# Mutating an antibody Fv against a bacterial L7Ae family protein

The target is a bacterial protein of the ribosomal protein L7Ae family: MITCVGPLVRGDSVPLHELAVPYRVVGAKAVKKALEKGKVRKVFIAKDADPSVSDALLEQAVNAGVEVEWADSKVILGRACAIDRPASAAAIRNEEK

The starting binder is an antibody Fv: VH: QVQLQESGPGLVKPSETLSLTCTVSGFTRKYEDPHWVRQAPGKGLEWLGVIYSSGRTTYNTPFTSRLTISVDTSKNQFSLKLSSVTAADTAVYYCARSELGPLVHWGQGTLVTVSS VL: EIVLTQSPDFQSVTPKEKVTITCRASQSVRRFLHWYQQKPDQSPKLLIKHANKLESGIPSRFSGSGSGTDFTLTINSLEAEDAATYYCQQFYRSTTTFGQGTKLEIK

Predicted complex (target, then binder):
Amino acid sequence: MITCVGPLVRGDSVPLHELAVPYRVVGAKAVKKALEKGKVRKVFIAKDADPSVSDALLEQAVNAGVEVEWADSKVILGRACAIDRPASAAAIRNEEK
Amino acid sequence: QVQLQESGPGLVKPSETLSLTCTVSGFTRKYEDPHWVRQAPGKGLEWLGVIYSSGRTTYNTPFTSRLTISVDTSKNQFSLKLSSVTAADTAVYYCARSELGPLVHWGQGTLVTVSS
Amino acid sequence: EIVLTQSPDFQSVTPKEKVTITCRASQSVRRFLHWYQQKPDQSPKLLIKHANKLESGIPSRFSGSGSGTDFTLTINSLEAEDAATYYCQQFYRSTTTFGQGTKLEIK
Repeated sequence: MITCVGPLVRGDSVPLHELAVPYRVVGAKAVKKALEKGKVRKVFIAKDADPSVSDALLEQAVNAGVEVEWADSKVILGRACAIDRPASAAAIRNEEK
Repeated sequence: QVQLQESGPGLVKPSETLSLTCTVSGFTRKYEDPHWVRQAPGKGLEWLGVIYSSGRTTYNTPFTSRLTISVDTSKNQFSLKLSSVTAADTAVYYCARSELGPLVHWGQGTLVTVSS
Repeated sequence: EIVLTQSPDFQSVTPKEKVTITCRASQSVRRFLHWYQQKPDQSPKLLIKHANKLESGIPSRFSGSGSGTDFTLTINSLEAEDAATYYCQQFYRSTTTFGQGTKLEIK
């Protein structure tokens, strides 16, 4: 069972726990824009995402020197981001102010 | 500089569990995910799996039912457990770490022989 | 599964010659292909990353080219120390595979 934990206390490790933060970015278009602006720490791409979308994001992330993790499915990634729909990609930004 | 060192028993009996630990020393683990790779005597390299910073793992398909990779961040170690071993699992086992794809740091490797 | 097929399996070469090793992928891996050198009784060492980028500390006589399914590792002016087994590796998506290896020996 996948749960998103609150911002105050992190429990034990859960799948894609890193996305339970206010500075997450959700969706392929949003991730693309965030990568263009820089300051992305990590990108998550769903294994079942459309290859045309996932290939472009992978290329962009590698070119930007940004770590990529493959999530098991769009459903799991959407749940980790606390949305009611599948997500092909997500990202977390650097913590700089 | 980053150094990786494999440790564990060099001899394992058939049907038992092969257990290895990789100790990481030196630099940060930023952009580097732990992997295990093996090489049977006289054969090529075979990727076993990766563990991400989230704790999630991805295993090479033939090993999904037998392989467990785990991390102990407090000890800067990651581990391999391969259950139900046979002679076909005799190999040199390498720990390695990837940076944006390629495996940039490798341990020296440790031979594990599966024999009665 | 993406299968990488290297050619040749083995080559006996003369120092100073140009050596070419190929790697063919069963489906496109774009540029996410890497090359390693493994000398006897040693760990593999990264040579080329992302098809054509030379790793720091690797001699400039090594170069890589290709994209998609067809890749080449080139050693310009082979040195005796280059006798080794060479592997290609794809890490395009969540899993990775290696080619079967190409062994170079000095005549």

The site includes a target helix bearing acidic D55 and E59 beside nonpolar L58 and V62. It continues through a loop, G65 to E67, into a strand, V68 to W70, with K42, K47 and D72 nearby. The light chain (VL) mainly faces the helix, and the heavy chain (VH) the loop and strand.

Binder residues carry VH or VL, and all others belong to the target. Numbering is sequential along each chain. All structures and binding outcomes here are computed from modelled interfaces rather than measured. Each variant is built on and compared with the incumbent, the best design so far.

## VL R31→K

With VL R31→K in CDR-L1, computed binding goes down. Lysine keeps arginine's packing and salt bridge with target E59 but loses the hydrogen bond to N63. Arginine's longer, branched tip probably serves both partners, and a new backbone hydrogen bond from VL R93 to W70 does not compensate.

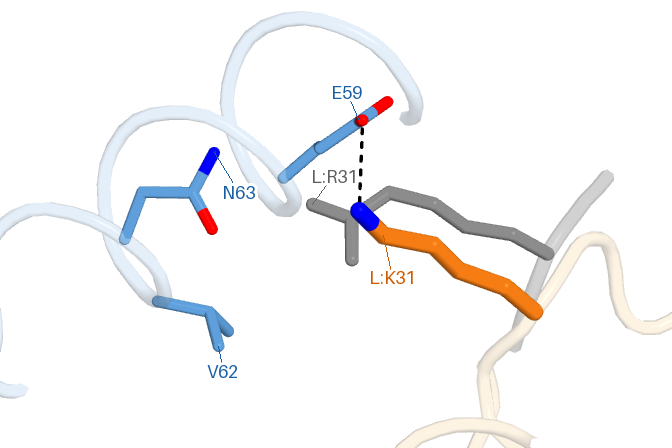
VL R31→K is shown with the old side chain gray, the new one orange, and target E59, V62 and N63 blue. The close-ups each come from a single predicted structure, whose polar contacts are dashed; the discussion ignores those that don't recur across predictions.

## VL Y92→F

VL Y92→F in CDR-L3 makes the Fv far less likely to bind, by the model. Tyrosine rests against target D55 and L58 and hydrogen-bonds to D55, whereas the variant has no reliable pose. Phenylalanine lacks only the hydroxyl, which suggests that this hydrogen bond matters.

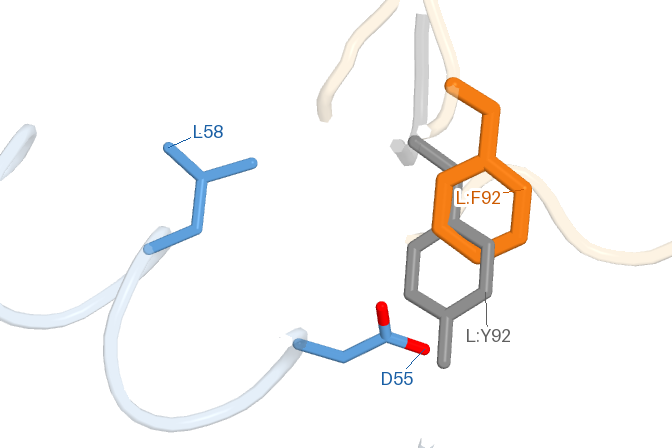
VL Y92→F appears beside target D55 and L58.

## VH R56→H, VL R31→Y and VL F32→M

Combining VH R56→H, VL R31→Y and VL F32→M sends computed binding sharply down. The arginines form salt bridges with target D72 and E59, respectively, and the phenylalanine covers L58, E59 and V62. The model cannot place the variant confidently, and the loss cannot be assigned to any one mutation.

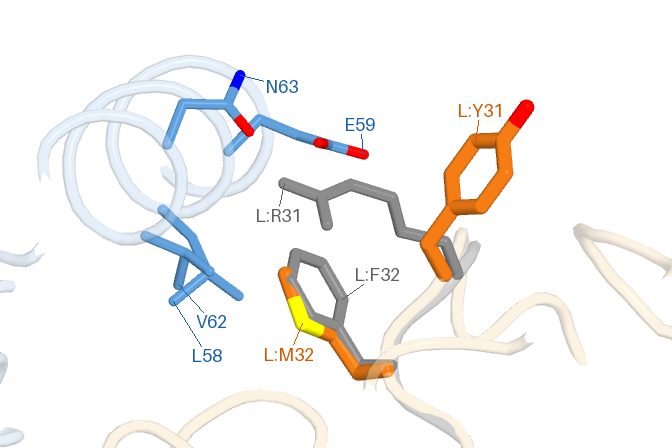
VL F32→M and VL R31→Y are overlaid on the earlier pose, with target L58, E59, V62 and N63.

## VH Y31→F, VH S53→G and VH S54→T

After VH Y31→F, VH S53→G and VH S54→T, the model finds binding much less likely. The tyrosine only grazes target R41 and E67, while the CDR-H2 serines hydrogen-bond to K42 and E69. Glycine removes a hydroxyl and threonine may crowd its neighbours, but no dependable pose is available to test either explanation.

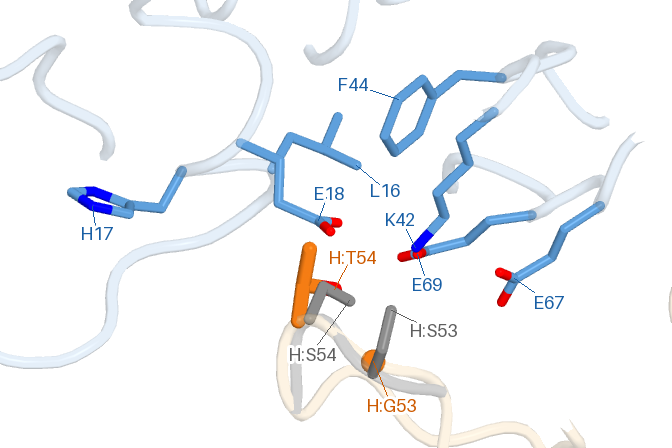
VH S53→G and VH S54→T are overlaid on the earlier pose, near target E18, K42, E67 and E69.

## VL R30→W

Computed binding falls steeply with VL R30→W. This CDR-L1 arginine lies against target D55 and pairs with E59. With tryptophan the placement becomes uncertain, plausibly because a bulky neutral ring cannot complement the acidic helix.

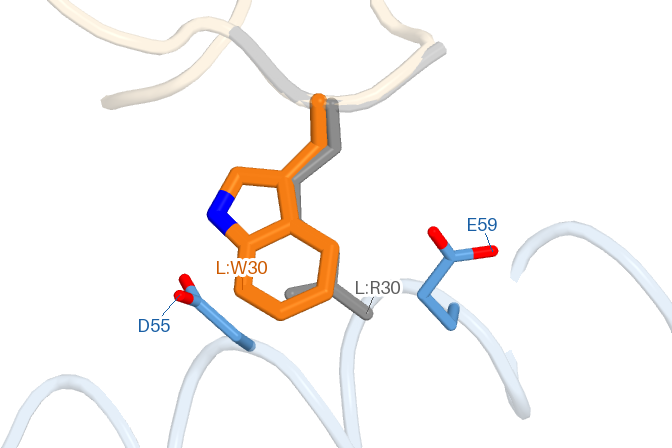
VL R30→W is superimposed on the earlier pose beside target D55 and E59.

## VH T58→Q, VL Y92→L and VL S94→E

The variant carrying VH T58→Q, VL Y92→L and VL S94→E is far less likely to bind, by the model. In the incumbent, VH T58 brushes target K47, VL Y92 bonds to D55, and VL S94 sits against K47 and W70. The new contacts are unresolved. Losing the tyrosine hydroxyl could be enough, judging from VL Y92→F.

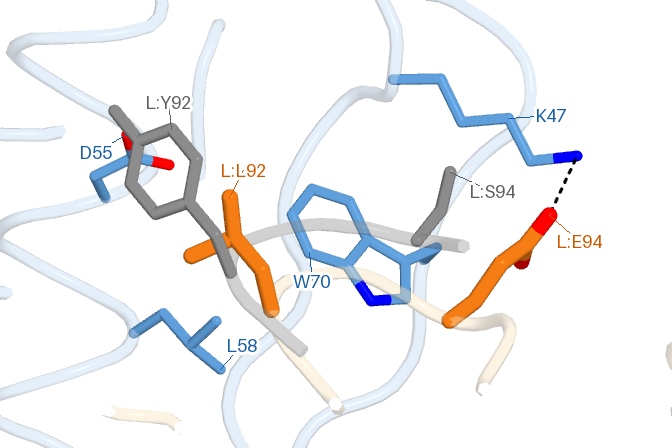
VL Y92→L and VL S94→E are drawn with target K47, D55, L58 and W70.

## VL S94→M

VL S94→M in CDR-L3 brings a large drop in computed binding. Serine fits against target K47 and W70, but methionine yields no trustworthy arrangement. Limited room is a reasonable inference, consistent with the preceding variant's longer glutamate.

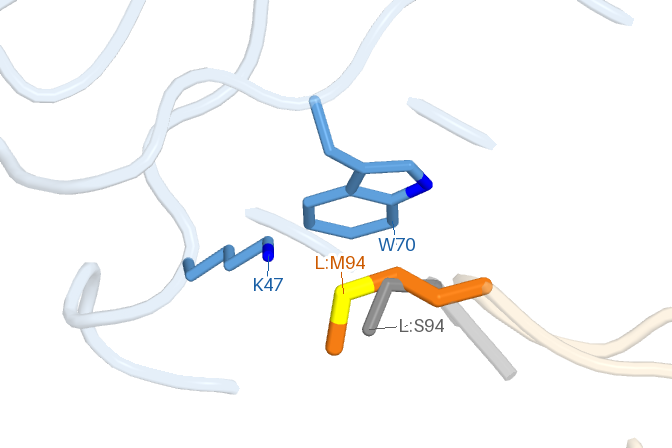
VL S94→M is shown next to target K47 and W70.

## VH D33→N

With VH D33→N in CDR-H1, computed binding goes far down. Aspartate lies close to target E67, so neutralizing it might be expected to relieve repulsion. Instead the model no longer settles on a pose, a result the contacts do not explain.

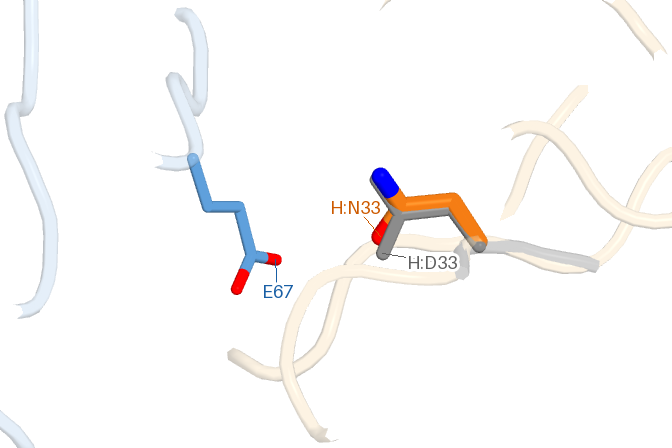
VH D33→N is laid onto the earlier pose beside target E67.

## VH Y52→M

VH Y52→M in CDR-H2 leaves the Fv less likely to bind, by the model. Methionine lies against target E69 as tyrosine does, but the pose shifts. VH S53 gains a hydrogen bond to E67 and VH L100 reaches V62, while VL S94 loses its packing against K47. The rigid ring may hold the Fv in a better orientation.

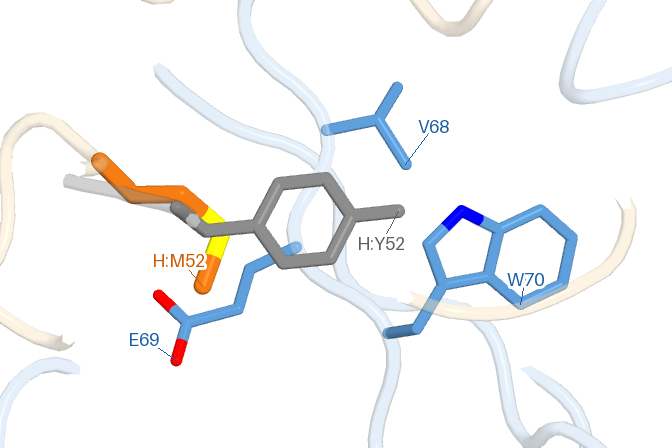
VH Y52→M appears with target V68, E69 and W70.

## VH Y31→R, VL F32→R and VL Y92→N

Together, VH Y31→R, VL F32→R and VL Y92→N lower computed binding greatly. VH Y31 is peripheral, but both VL rings lie on the target helix around L58. No reliable pose remains. Losing that aromatic cover is a plausible cause, though it is not isolated here.

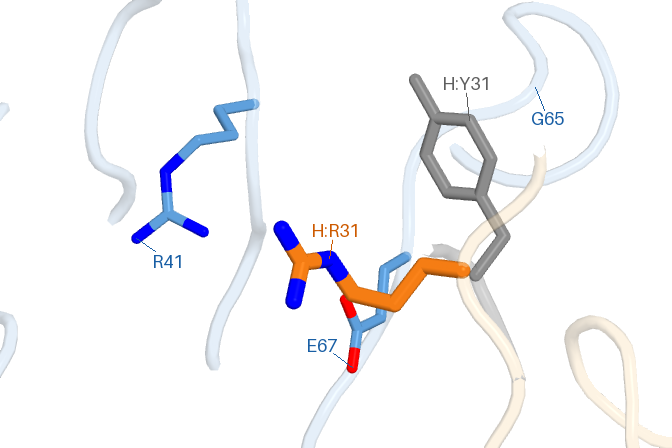
VH Y31→R is overlaid on the earlier pose with target R41, G65 and E67.

## VH R56→I, VL R31→T and VL H50→M

The model rates binding far less likely after VH R56→I, VL R31→T and VL H50→M. The mutations remove the charges that pair with target D72 and E59 and replace the CDR-L2 ring against V62. The variant's geometry is uncertain, and these effects cannot be separated.

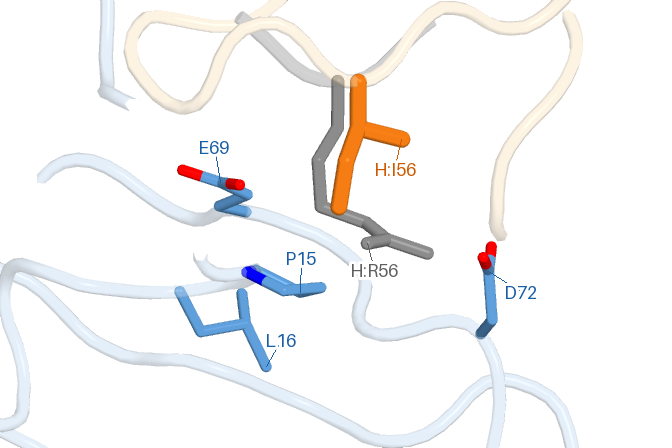
VH R56→I is drawn among target P15, L16, E69 and D72.

## VL R30→N, VL R31→N and VL Y92→E

With VL R30→N, VL R31→N and VL Y92→E, computed binding plunges. Both arginines that pair with target E59 become neutral, and an acid replaces the tyrosine bonded to D55. No firm pose emerges, probably because the charges now suit the acidic helix poorly.

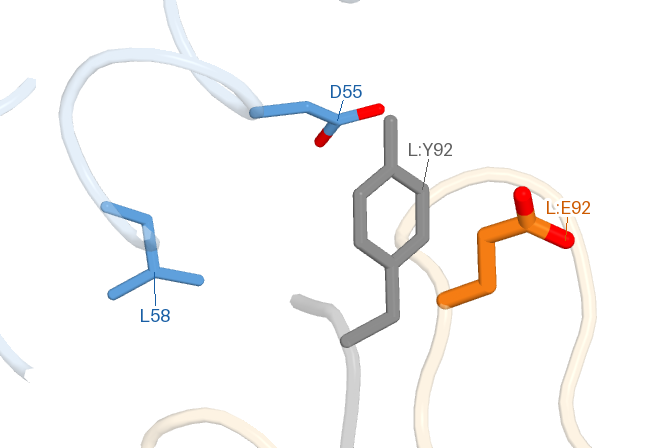
VL Y92→E is shown with target D55 and L58.

## VL F32→K

VL F32→K in CDR-L1 makes binding much less likely, by the model. Phenylalanine spans target L58, E59 and V62, while the lysine variant cannot be placed reliably. Despite the nearby acid, this position appears to need a broad nonpolar face more than a positive charge.

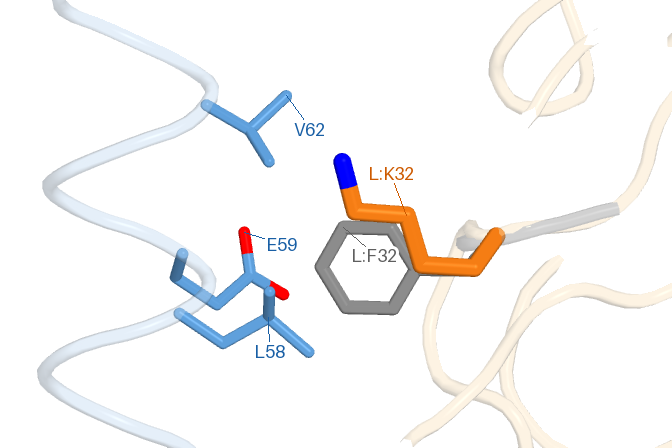
VL F32→K is superimposed on the earlier pose with target L58, E59 and V62.

## VH R56→F, VL Y92→W and VL R93→D

Computed binding drops heavily with VH R56→F, VL Y92→W and VL R93→D. In the incumbent, VH R56 pairs with target D72, and both VL residues engage D55. The new aspartate may repel D55, but simultaneous changes and an unresolved pose leave the cause open.

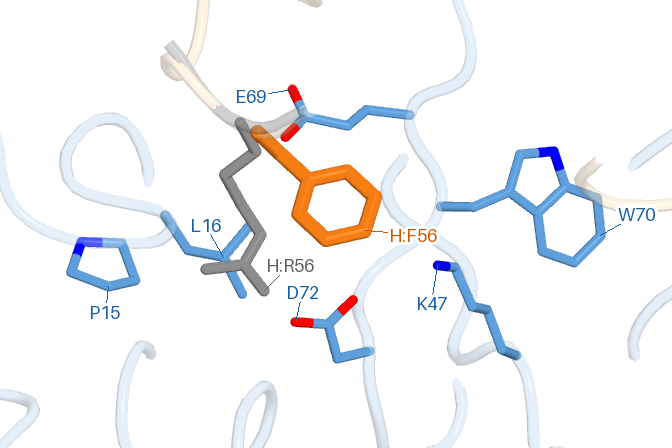
VH R56→F is laid onto the earlier pose near target P15, L16, E69 and D72.

## VL R93→N

On its own, VL R93→N sends computed binding far down. This CDR-L3 arginine hydrogen-bonds to target S54 and the K47 backbone, forms a salt bridge with D55 and lies against W70. Short, neutral asparagine presumably cannot span these partners, and it gives no dependable pose. The starting design remains the incumbent.

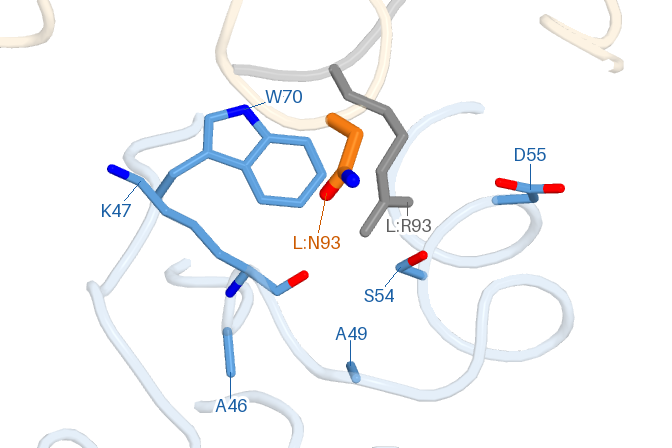
VL R93→N appears among target K47, S54, D55 and W70.

## VH E99→Y

With VH E99→Y in CDR-H3, computed binding goes sharply up. Glutamate has no steady target contact and tyrosine only grazes G65, so direct contacts do not explain the gain. Removing a negative charge near an acidic surface, or supporting the loop's shape, might contribute. This variant becomes the incumbent.

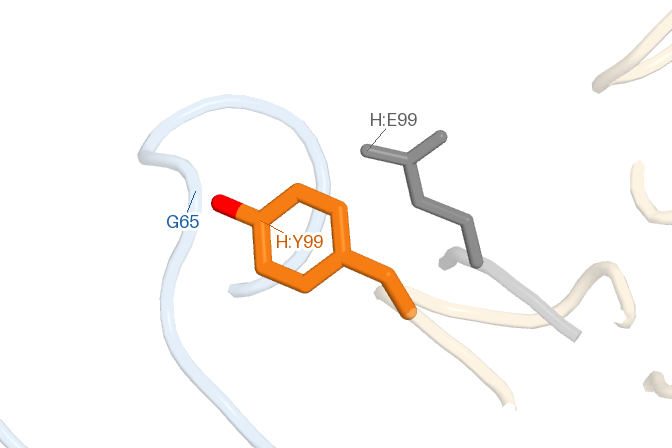
VH E99→Y is shown beside target G65.

## VH Y31→S, VH D33→Y and VH R56→S

Adding VH Y31→S, VH D33→Y and VH R56→S makes the Fv more likely to bind, by the model. VH S31 settles against target E67, which the tyrosine merely brushes. VH Y33 covers E67 and V68, replacing an acid close to a like charge. VH S56 only skims E69, giving up the incumbent's salt bridge with D72 and packing against V14 and P15.

The pose also shifts: VH L100 gains packing and a backbone hydrogen bond with E67, while VL Y92 leaves L58. Since VH D33→N lowers computed binding, a better fit around E67 is a likelier explanation than charge removal alone. No single mutation can be credited, and all three pass into the new incumbent.

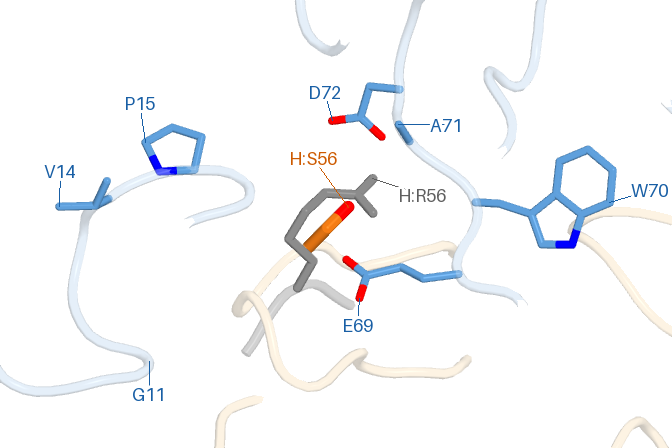
VH R56→S is drawn with target V14, P15, E69 and D72.

## VH S53→D

VH S53→D in CDR-H2 leaves computed binding about unchanged. Serine hydrogen-bonds to target E18 and K42. Aspartate forms a salt bridge with K42 but sits near acidic E18 and E69, so attraction and repulsion may cancel. The incumbent keeps its serine.

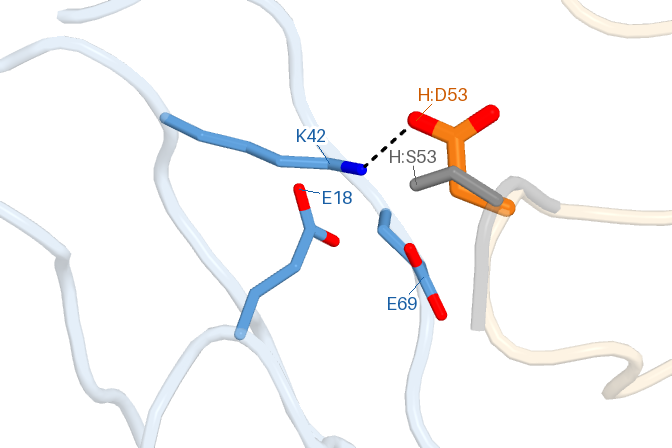
VH S53→D appears with target E18, K42 and E69.

## The final design

The best design overall carries VH Y31→S, VH D33→Y, VH R56→S and VH E99→Y, with VL unchanged. Its computed binding is far above that of the start, and its interface is predicted with confidence.

Its sequence is: VH: QVQLQESGPGLVKPSETLSLTCTVSGFTRKSEYPHWVRQAPGKGLEWLGVIYSSGSTTYNTPFTSRLTISVDTSKNQFSLKLSSVTAADTAVYYCARSYLGPLVHWGQGTLVTVSS VL: EIVLTQSPDFQSVTPKEKVTITCRASQSVRRFLHWYQQKPDQSPKLLIKHANKLESGIPSRFSGSGSGTDFTLTINSLEAEDAATYYCQQFYRSTTTFGQGTKLEIK

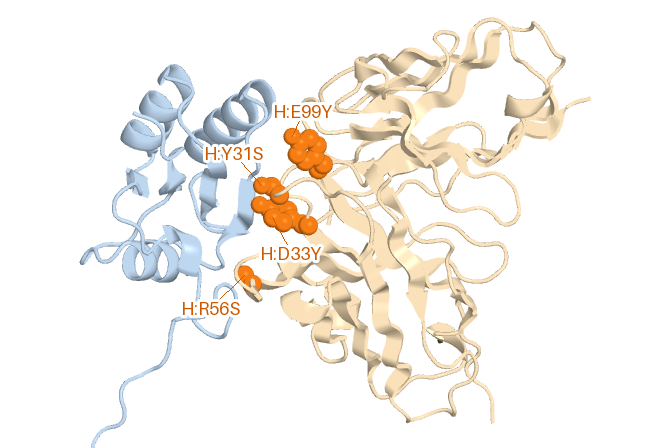
The final complex shows the target in pale blue, the binder in pale orange, and side chains that differ from the start as orange spheres.

## What the target wants from a binder

Along the target helix, the predictions favor arginines at VL 30 and 31 facing the acidic patch, phenylalanine at VL 32 over L58, and tyrosine at VL 92 offering its hydroxyl to D55. Beside K47 and W70, they favor a long arginine at VL 93 and a small serine at VL 94.

Around target E67, the preferred surface is uncharged and closely packed, combining VH S31, VH Y33, VH Y99 and VH L100. Near E69 and K42, it has an aromatic ring at VH 52 and small hydrogen-bonding residues at VH 53 and 54. The salt bridge from VH 56 is dispensable, at least in the final combination.

The predictions argue against stripping charge or aromatic rings from the VL contacts and against enlarging VL S94. They also caution against choosing by charge alone: lysine at VL 32 and asparagine at VH 33 look suited to nearby acids, yet each greatly lowers computed binding.